User: The target is the PLAT domain of a polycystin-1-related protein from Acropora millepora.

Target sequence: SRFQLSVQTGHWFGAGTSADVYLILHDNDVVSHPVELKYVGKPLFQRSSCDVFLLSFPKNLIRNISKIHVWHDNKGDYPSWFLERITIKNVQTGERWVFECNRWLAVDEGNGKVECELF

Starting nanobody, numbered sequentially like the target: EVQLVESGGGVVQPGRSLRLSCAASGFTFSDYSMHWVRQAPGKGLEWIGNIFSSGLISYNPSLKSLVTISRDDSTNTLYLQMNSLRAEDTAIYYCARYDNSENEFDYWGKGTLVTVSS

In silico complex, binder last:
Amino acid sequence: SRFQLSVQTGHWFGAGTSADVYLILHDNDVVSHPVELKYVGKPLFQRSSCDVFLLSFPKNLIRNISKIHVWHDNKGDYPSWFLERITIKNVQTGERWVFECNRWLAVDEGNGKVECELF
Amino acid sequence: EVQLVESGGGVVQPGRSLRLSCAASGFTFSDYSMHWVRQAPGKGLEWIGNIFSSGLISYNPSLKSLVTISRDDSTNTLYLQMNSLRAEDTAIYYCARYDNSENEFDYWGKGTLVTVSS
């Protein structure tokens, strides 16, 4: 299966992150490998940005996304990140999932965690 | 030319431990994230865990207490240690190479069968 991920960073001052961002997909009890959201030649997760990724999973691993687990490694000069939402689209079937977050993933903001599970 | 060959499978009694190996060739092993994935009879794929090129390790939370992944870059070998094996651990175990630039598994071994049977 091939999925398009759209990751919307917030527009608050300091909303972008210098940290490496990771994501796991869940299909009920089945969990995917962790995906590092990265590519060369473009700054990622800047204030107000929407970053788009294409991911491929073996056909039998993930079919229906019941939740996602997203986190970052808190590295770099400005690791705090305000994540608005992640939208996932199966590019072959057109099925879509929208995962709202609307909170800080930061050690010094919000609940102090750099991870969240979204349903 | 890229090859991944798993070994160490077989029939083992419940409660026992087993160590699987994956011999890699045809590429710079240390540059890649390497993964273990299994498939029980009649079931879908289940991701077990990985070790990143950086050395960071991630595990499926449901298996974390039962498995240990390691790699030896000098011998181009990936390992999976499994403990306290149960009947539900019966599966074909695969090693797979992850292509981070294409965000996909690009090469798989043929798998090694582990049967947990009393």

Every structure and binding outcome here comes from prediction, not measurement.

True or false: F105Q weakens the nanobody's predicted binding.

Advisor: True, it is predicted to bind far more weakly. In the starting design, F105 in CDR3 rests against the target's H33 and P58. With glutamine there, the nanobody has no reliable modelled placement. A flexible polar side chain is probably a poor replacement for a phenyl ring against those two rings. The starting design remains the parent sequence.

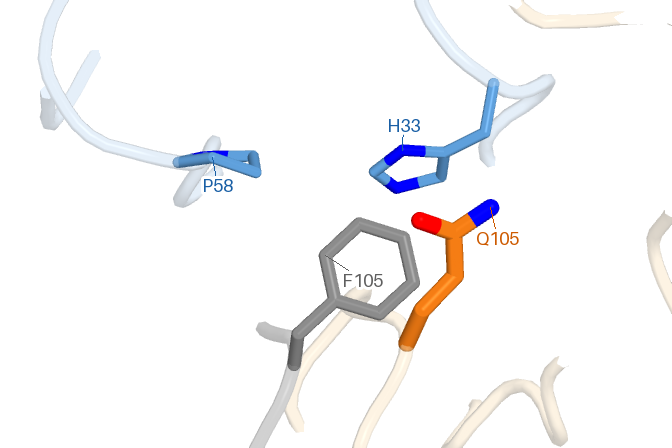
F105Q beside target H33 and P58, with the old side chain gray, the new one orange and target residues blue. Only one of the repeated predictions is pictured each time, with dashes for its possible hydrogen bonds; some don't hold up in repeat predictions, and the text doesn't count them.

User: Is a variant with I57T, S58A and S101T predicted to bind worse than the parent sequence?

Advisor: Probably yes, though with some doubt. S58 in CDR2 sits against the target's P34, which alanine only grazes. Position 57 in CDR2 and position 101 in CDR3 make no consistent contact before or after. The looser fit at P34 could be responsible, but the three substitutions cannot be separated. None is kept.

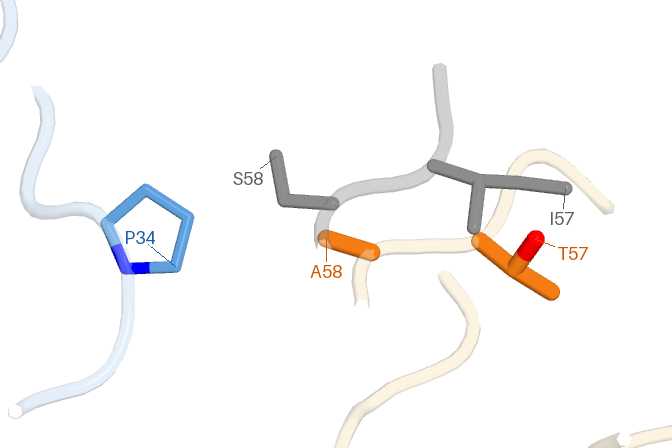
S58A and I57T, shown with target P34.

User: Are Y98M and N103T together bad news for predicted binding?

Advisor: Yes, the prediction is much worse, and both are dropped. In the parent's CDR3, Y98 touches and hydrogen-bonds to the target's H33. N103 hydrogen-bonds to the backbone of target L54, lies against L55 and pairs backbone to backbone with S56. The variant has no dependable docked arrangement, and either substitution, or both, could be the cause.

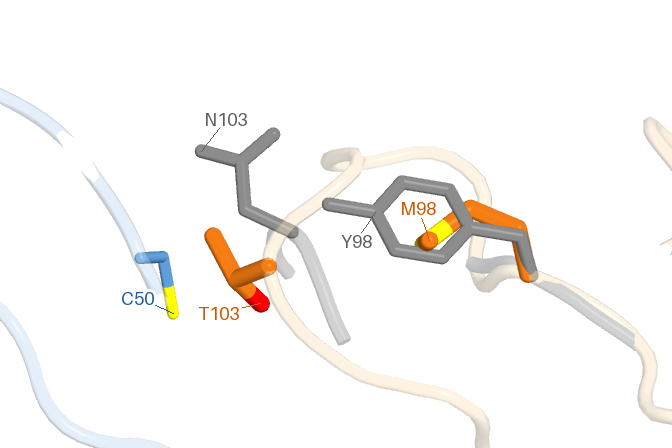
N103T and Y98M with target C50, the old binder overlaid on the new pose.

User: True or false: combining F29I, S58L and S101I makes a weaker binder in the predictions.

Advisor: False, predicted binding becomes far stronger. Where S58 meets only the target's P34, leucine also reaches W71, plausibly burying more nonpolar surface. Position 29 in CDR1 and position 101 have no lasting contact in either form, and the binder's Y98 loses its hydrogen bond to target H33. Leucine is the most visible explanation, although this variant does not isolate it. All three substitutions enter the parent sequence.

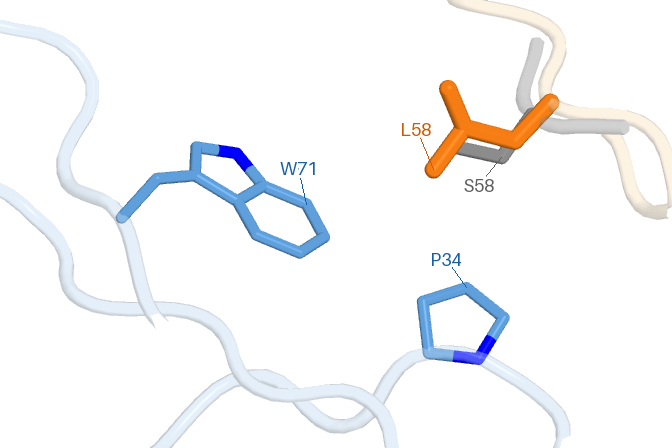
S58L with target P34 and W71.

User: Is the nanobody expected to bind worse after F52I than this new parent does?

Advisor: Yes, it is expected to bind far worse, so phenylalanine stays. F52 in CDR2 lies against the target's Y22 and P34, whereas the isoleucine variant cannot be placed with confidence. Both side chains are hydrophobic, which suggests that this spot needs the reach and flat face of an aromatic ring.

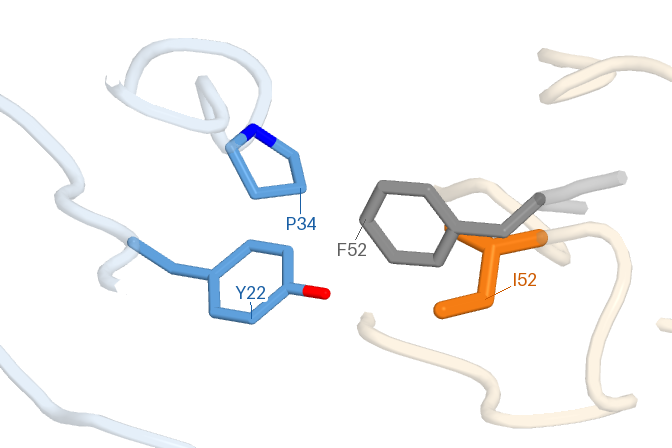
F52I with target Y22 and P34.

User: Is L58A bad news for modelled binding?

Advisor: Yes, modelled binding falls sharply. Alanine loses leucine's contact with the target's W71 and scarcely reaches P34. Nearby, the binder's N50 comes away from target P34, and its F52 from target Y22. This single substitution supports the idea that a large nonpolar side chain at 58 helps seat CDR2. Leucine is retained.

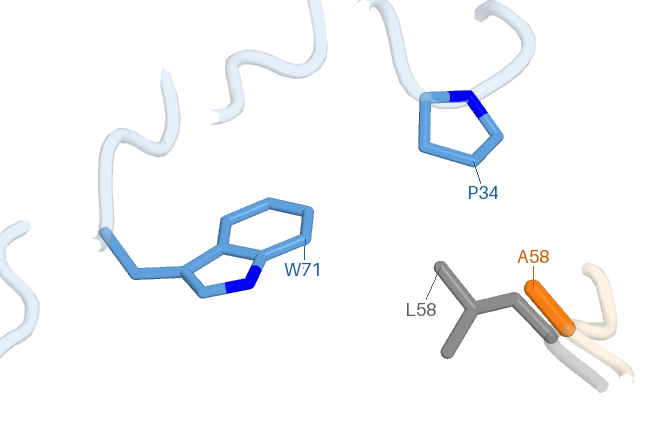
L58A with target P34 and W71.

User: True or false: Y32H weakens predicted binding.

Advisor: False; predicted binding hardly shifts. Neither tyrosine nor histidine at this CDR1 position makes a steady contact with the target, so there is apparently little to gain or lose. The parent sequence keeps Y32.

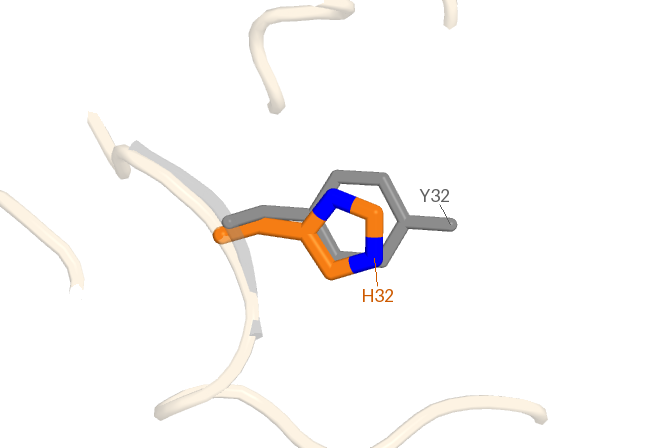
Y32H, with no target residue near enough to draw.

User: Is the N100R variant a worse predicted binder than the parent sequence?

Advisor: Yes, its predicted binding is far worse. N100 in CDR3 only brushes the target's E36, yet arginine leaves the complex without a trustworthy pose. So light a contact does not explain the loss. Arginine's length, or its positive charge near the target's K38, might be unwelcome, but that is conjecture. The substitution is discarded.

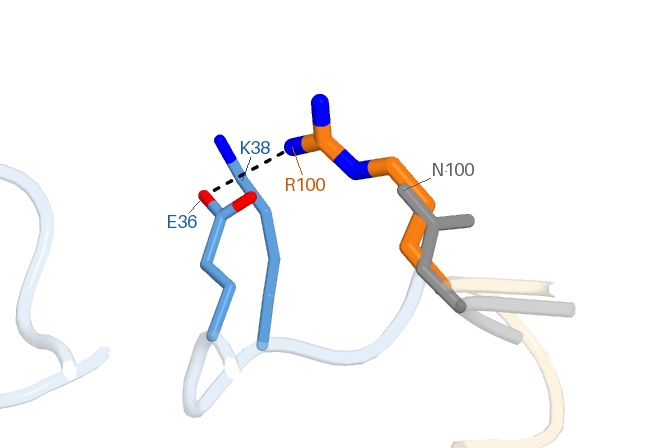
N100R with target E36 and K38.

User: Does E102V spell bad news in the predictions?

Advisor: No, neither good nor bad: predicted binding is about the same. Glutamate and valine at this CDR3 position both just skim the target's L54. The binder's L45 gains contact with target L61, and its E104 gains a hydrogen bond to target S56, without evident benefit. The charge at 102 seems dispensable, but the parent sequence is unchanged.

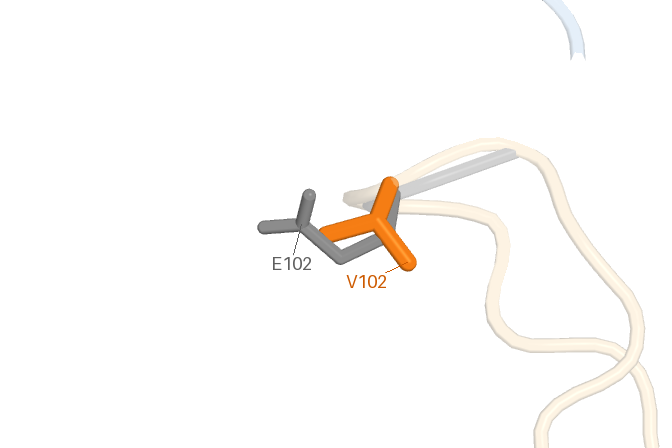
E102V, with no target residue close enough to show.

User: True or false: L58F, N100Q and I101E together weaken computed binding.

Advisor: False; computed binding stays roughly level. Phenylalanine at 58 covers the target's P34 and W71 as leucine does. Q100 turns a faint contact with target E36 into a hydrogen bond to its backbone, and E101 just reaches target V40, where isoleucine has no regular partner. Position 58 appears to accept either large hydrophobic residue, though opposing effects could be cancelling. The variant is not carried forward.

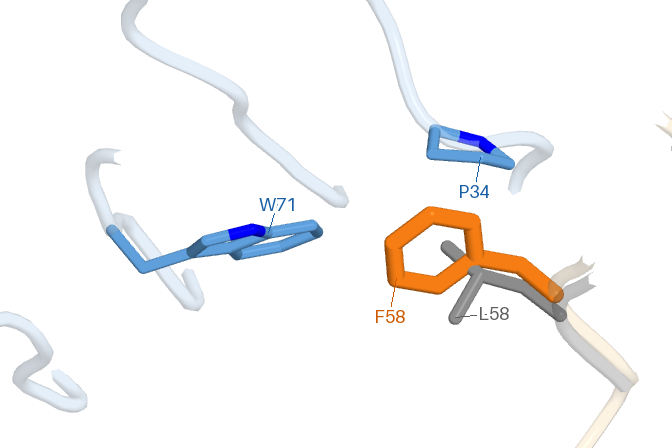
L58F with target P34 and W71.

User: Is predicted binding worse after F52W than in the parent sequence?

Advisor: No, it is predicted to be better. Tryptophan has the same target partners as phenylalanine, Y22 and P34, and the binder's framework L45 picks up target L61. The broader ring may cover the tyrosine and proline more fully, which fits the aromatic preference suggested by F52I. W52 joins the parent sequence.

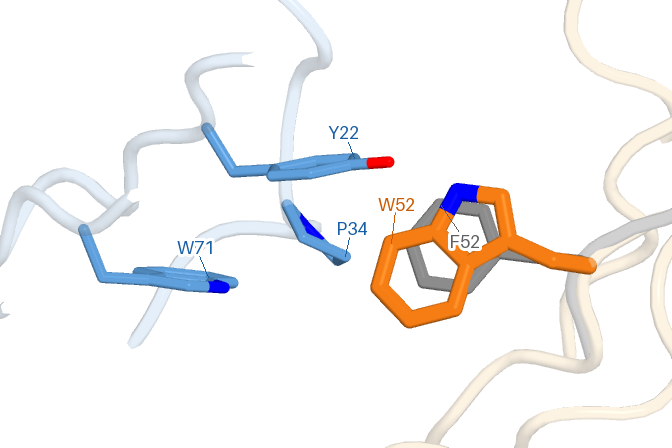
F52W with target Y22, P34 and W71.

User: Is H35L bad news for expected binding?

Advisor: Yes, expected binding is much poorer. The binder's H35, in CDR1, sits against the target's H33, and with leucine no convincing bound arrangement emerges. A branched aliphatic side chain may be unable to reproduce the fit of histidine's compact polar ring. H35 stays.

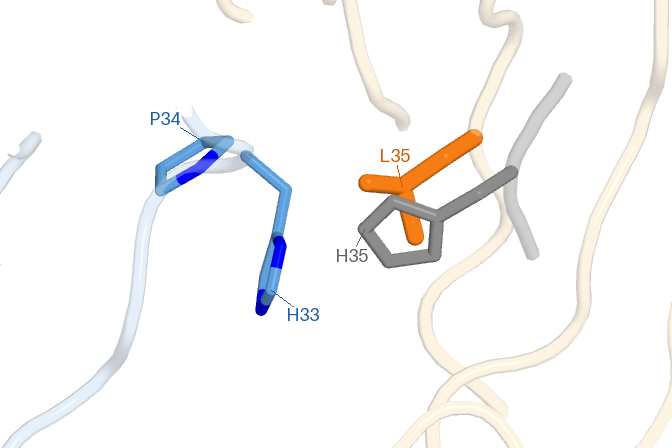
H35L with target H33 and P34.

User: True or false: W52F with N103Y makes the nanobody a weaker predicted binder.

Advisor: False, it is predicted to be stronger. Y103 keeps asparagine's contact with target L55 and the backbone pairing with S56. It also reaches target V35 and F53, and hydrogen-bonds to the backbone of K38 instead of L54. F52 still meets target Y22 and P34 and adds E36. The binder's N100 gains a hydrogen bond to that glutamate's backbone, while its L45 loses target L61.

Because W52F simply undoes the earlier substitution, this variant differs from the previous F52 parent only by N103Y. That points to tyrosine as the source of the gain, probably because its ring covers a hydrophobic patch while its hydroxyl finds a backbone partner. This becomes the parent sequence.

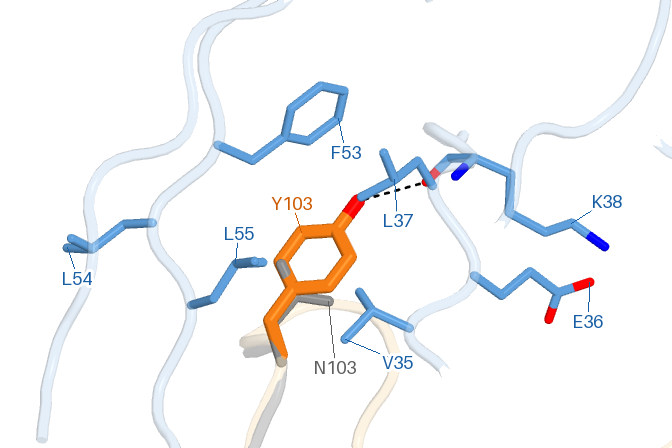
N103Y with target residues including V35, K38, F53, L54 and L55.

User: Is a variant with N100Q, I101E and Y103N modelled to bind worse than that parent?

Advisor: Yes, modelled binding is worse. Asparagine at 103 regains the bond to target L54 but gives up V35, F53 and K38. Q100 preserves the bond to the target's E36 backbone, and E101 lightly touches target V40. New contacts from binder L45 to target L61 and binder P61 to target V31 do not compensate. Losing tyrosine is the likeliest cause, since the other two substitutions are tolerated alongside L58F. None is adopted.

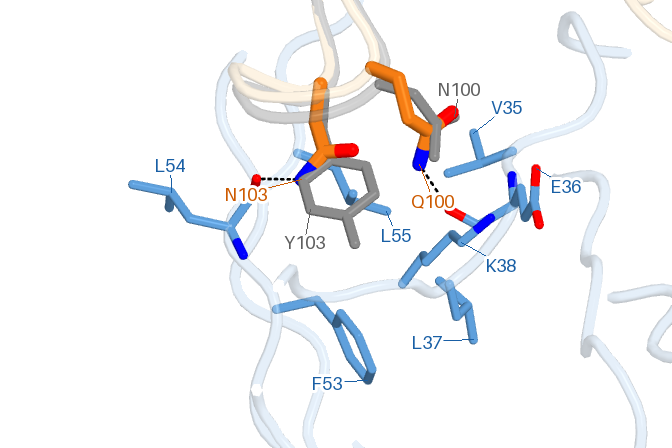
Y103N and N100Q with target residues including V35, E36, K38, F53 and L54.

User: Is H35Y bad news for predicted binding?

Advisor: Yes, predicted binding drops steeply. Tyrosine keeps histidine's contact with target H33, and also touches P34 and hydrogen-bonds to its backbone. The binder's W47 gains target I24, but its Y98 loses target H33. The added contacts do not account for the outcome; perhaps the larger ring crowds its neighbours. Together with H35L, this suggests a site closely fitted to histidine, which is retained.

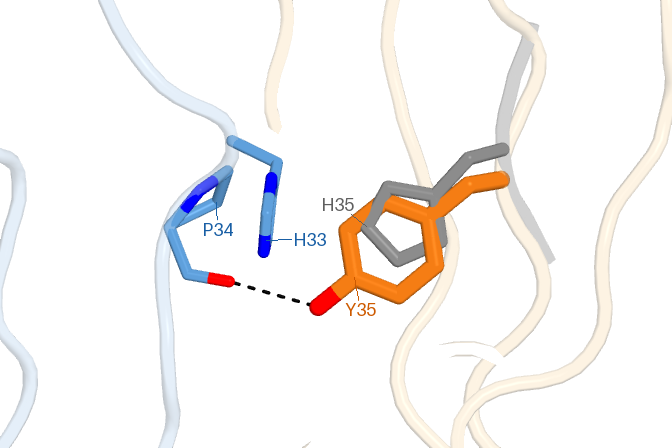
H35Y with target H33 and P34.

User: True or false: N100W weakens the computed binding.

Advisor: True, computed binding is weaker. Tryptophan lies against the target's K38 and V40, and binder L45 regains target L61, but asparagine's hydrogen bond to the E36 backbone disappears. Given the result with arginine and the apparent tolerance of glutamine, position 100 seems to prefer a modest neutral amide to a bulky side chain. N100 stays.

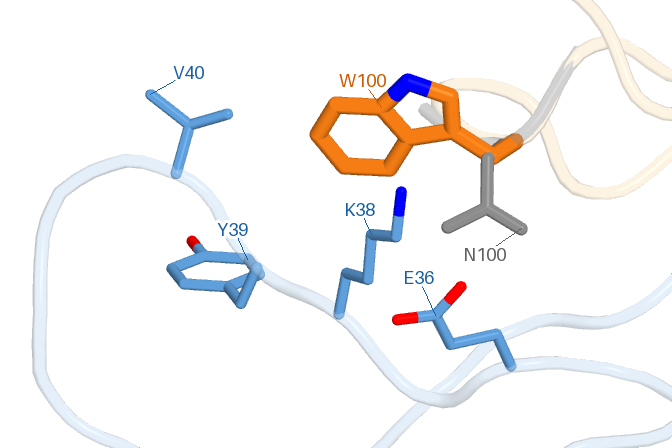
N100W with target E36, K38, Y39 and V40.

User: Which design comes out best overall?

Advisor: The one carrying F29I, S58L, S101I and N103Y. It has a confidently modelled interface and is predicted to bind far better than the starting nanobody.

Final sequence: EVQLVESGGGVVQPGRSLRLSCAASGFTISDYSMHWVRQAPGKGLEWIGNIFSSGLILYNPSLKSLVTISRDDSTNTLYLQMNSLRAEDTAIYYCARYDNIEYEFDYWGKGTLVTVSS

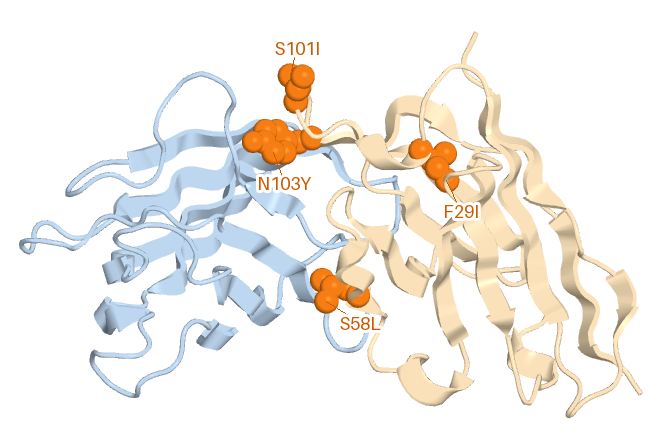
The final complex, with the target pale blue, the binder pale orange and side chains that differ from the start as orange spheres.

User: What does this target want from a binder?

Advisor: The predictions favor rings and nonpolar side chains gathered around the target's H33 and P34. The binder's H35, Y98 and F105 meet H33, while W47, N50, F52 and L58 meet P34. F105 also joins framework L45 and W108 against the target's P58.

They favor histidine at binder position 35, phenylalanine at 105, and an aromatic at 52, where tryptophan beats phenylalanine alongside N103 but is untested with Y103. Position 58 does best with a hydrophobic side chain long enough to reach target W71. In CDR3, they favor tyrosine at 103 against target V35, F53 and L55, and a neutral amide at 100 by the target's E36 backbone.

They argue against alanine at 58, isoleucine at 52, glutamine at 105, leucine or tyrosine at 35, and arginine or tryptophan at 100. At those last two positions, a larger side chain can make new contacts and still lower predicted binding.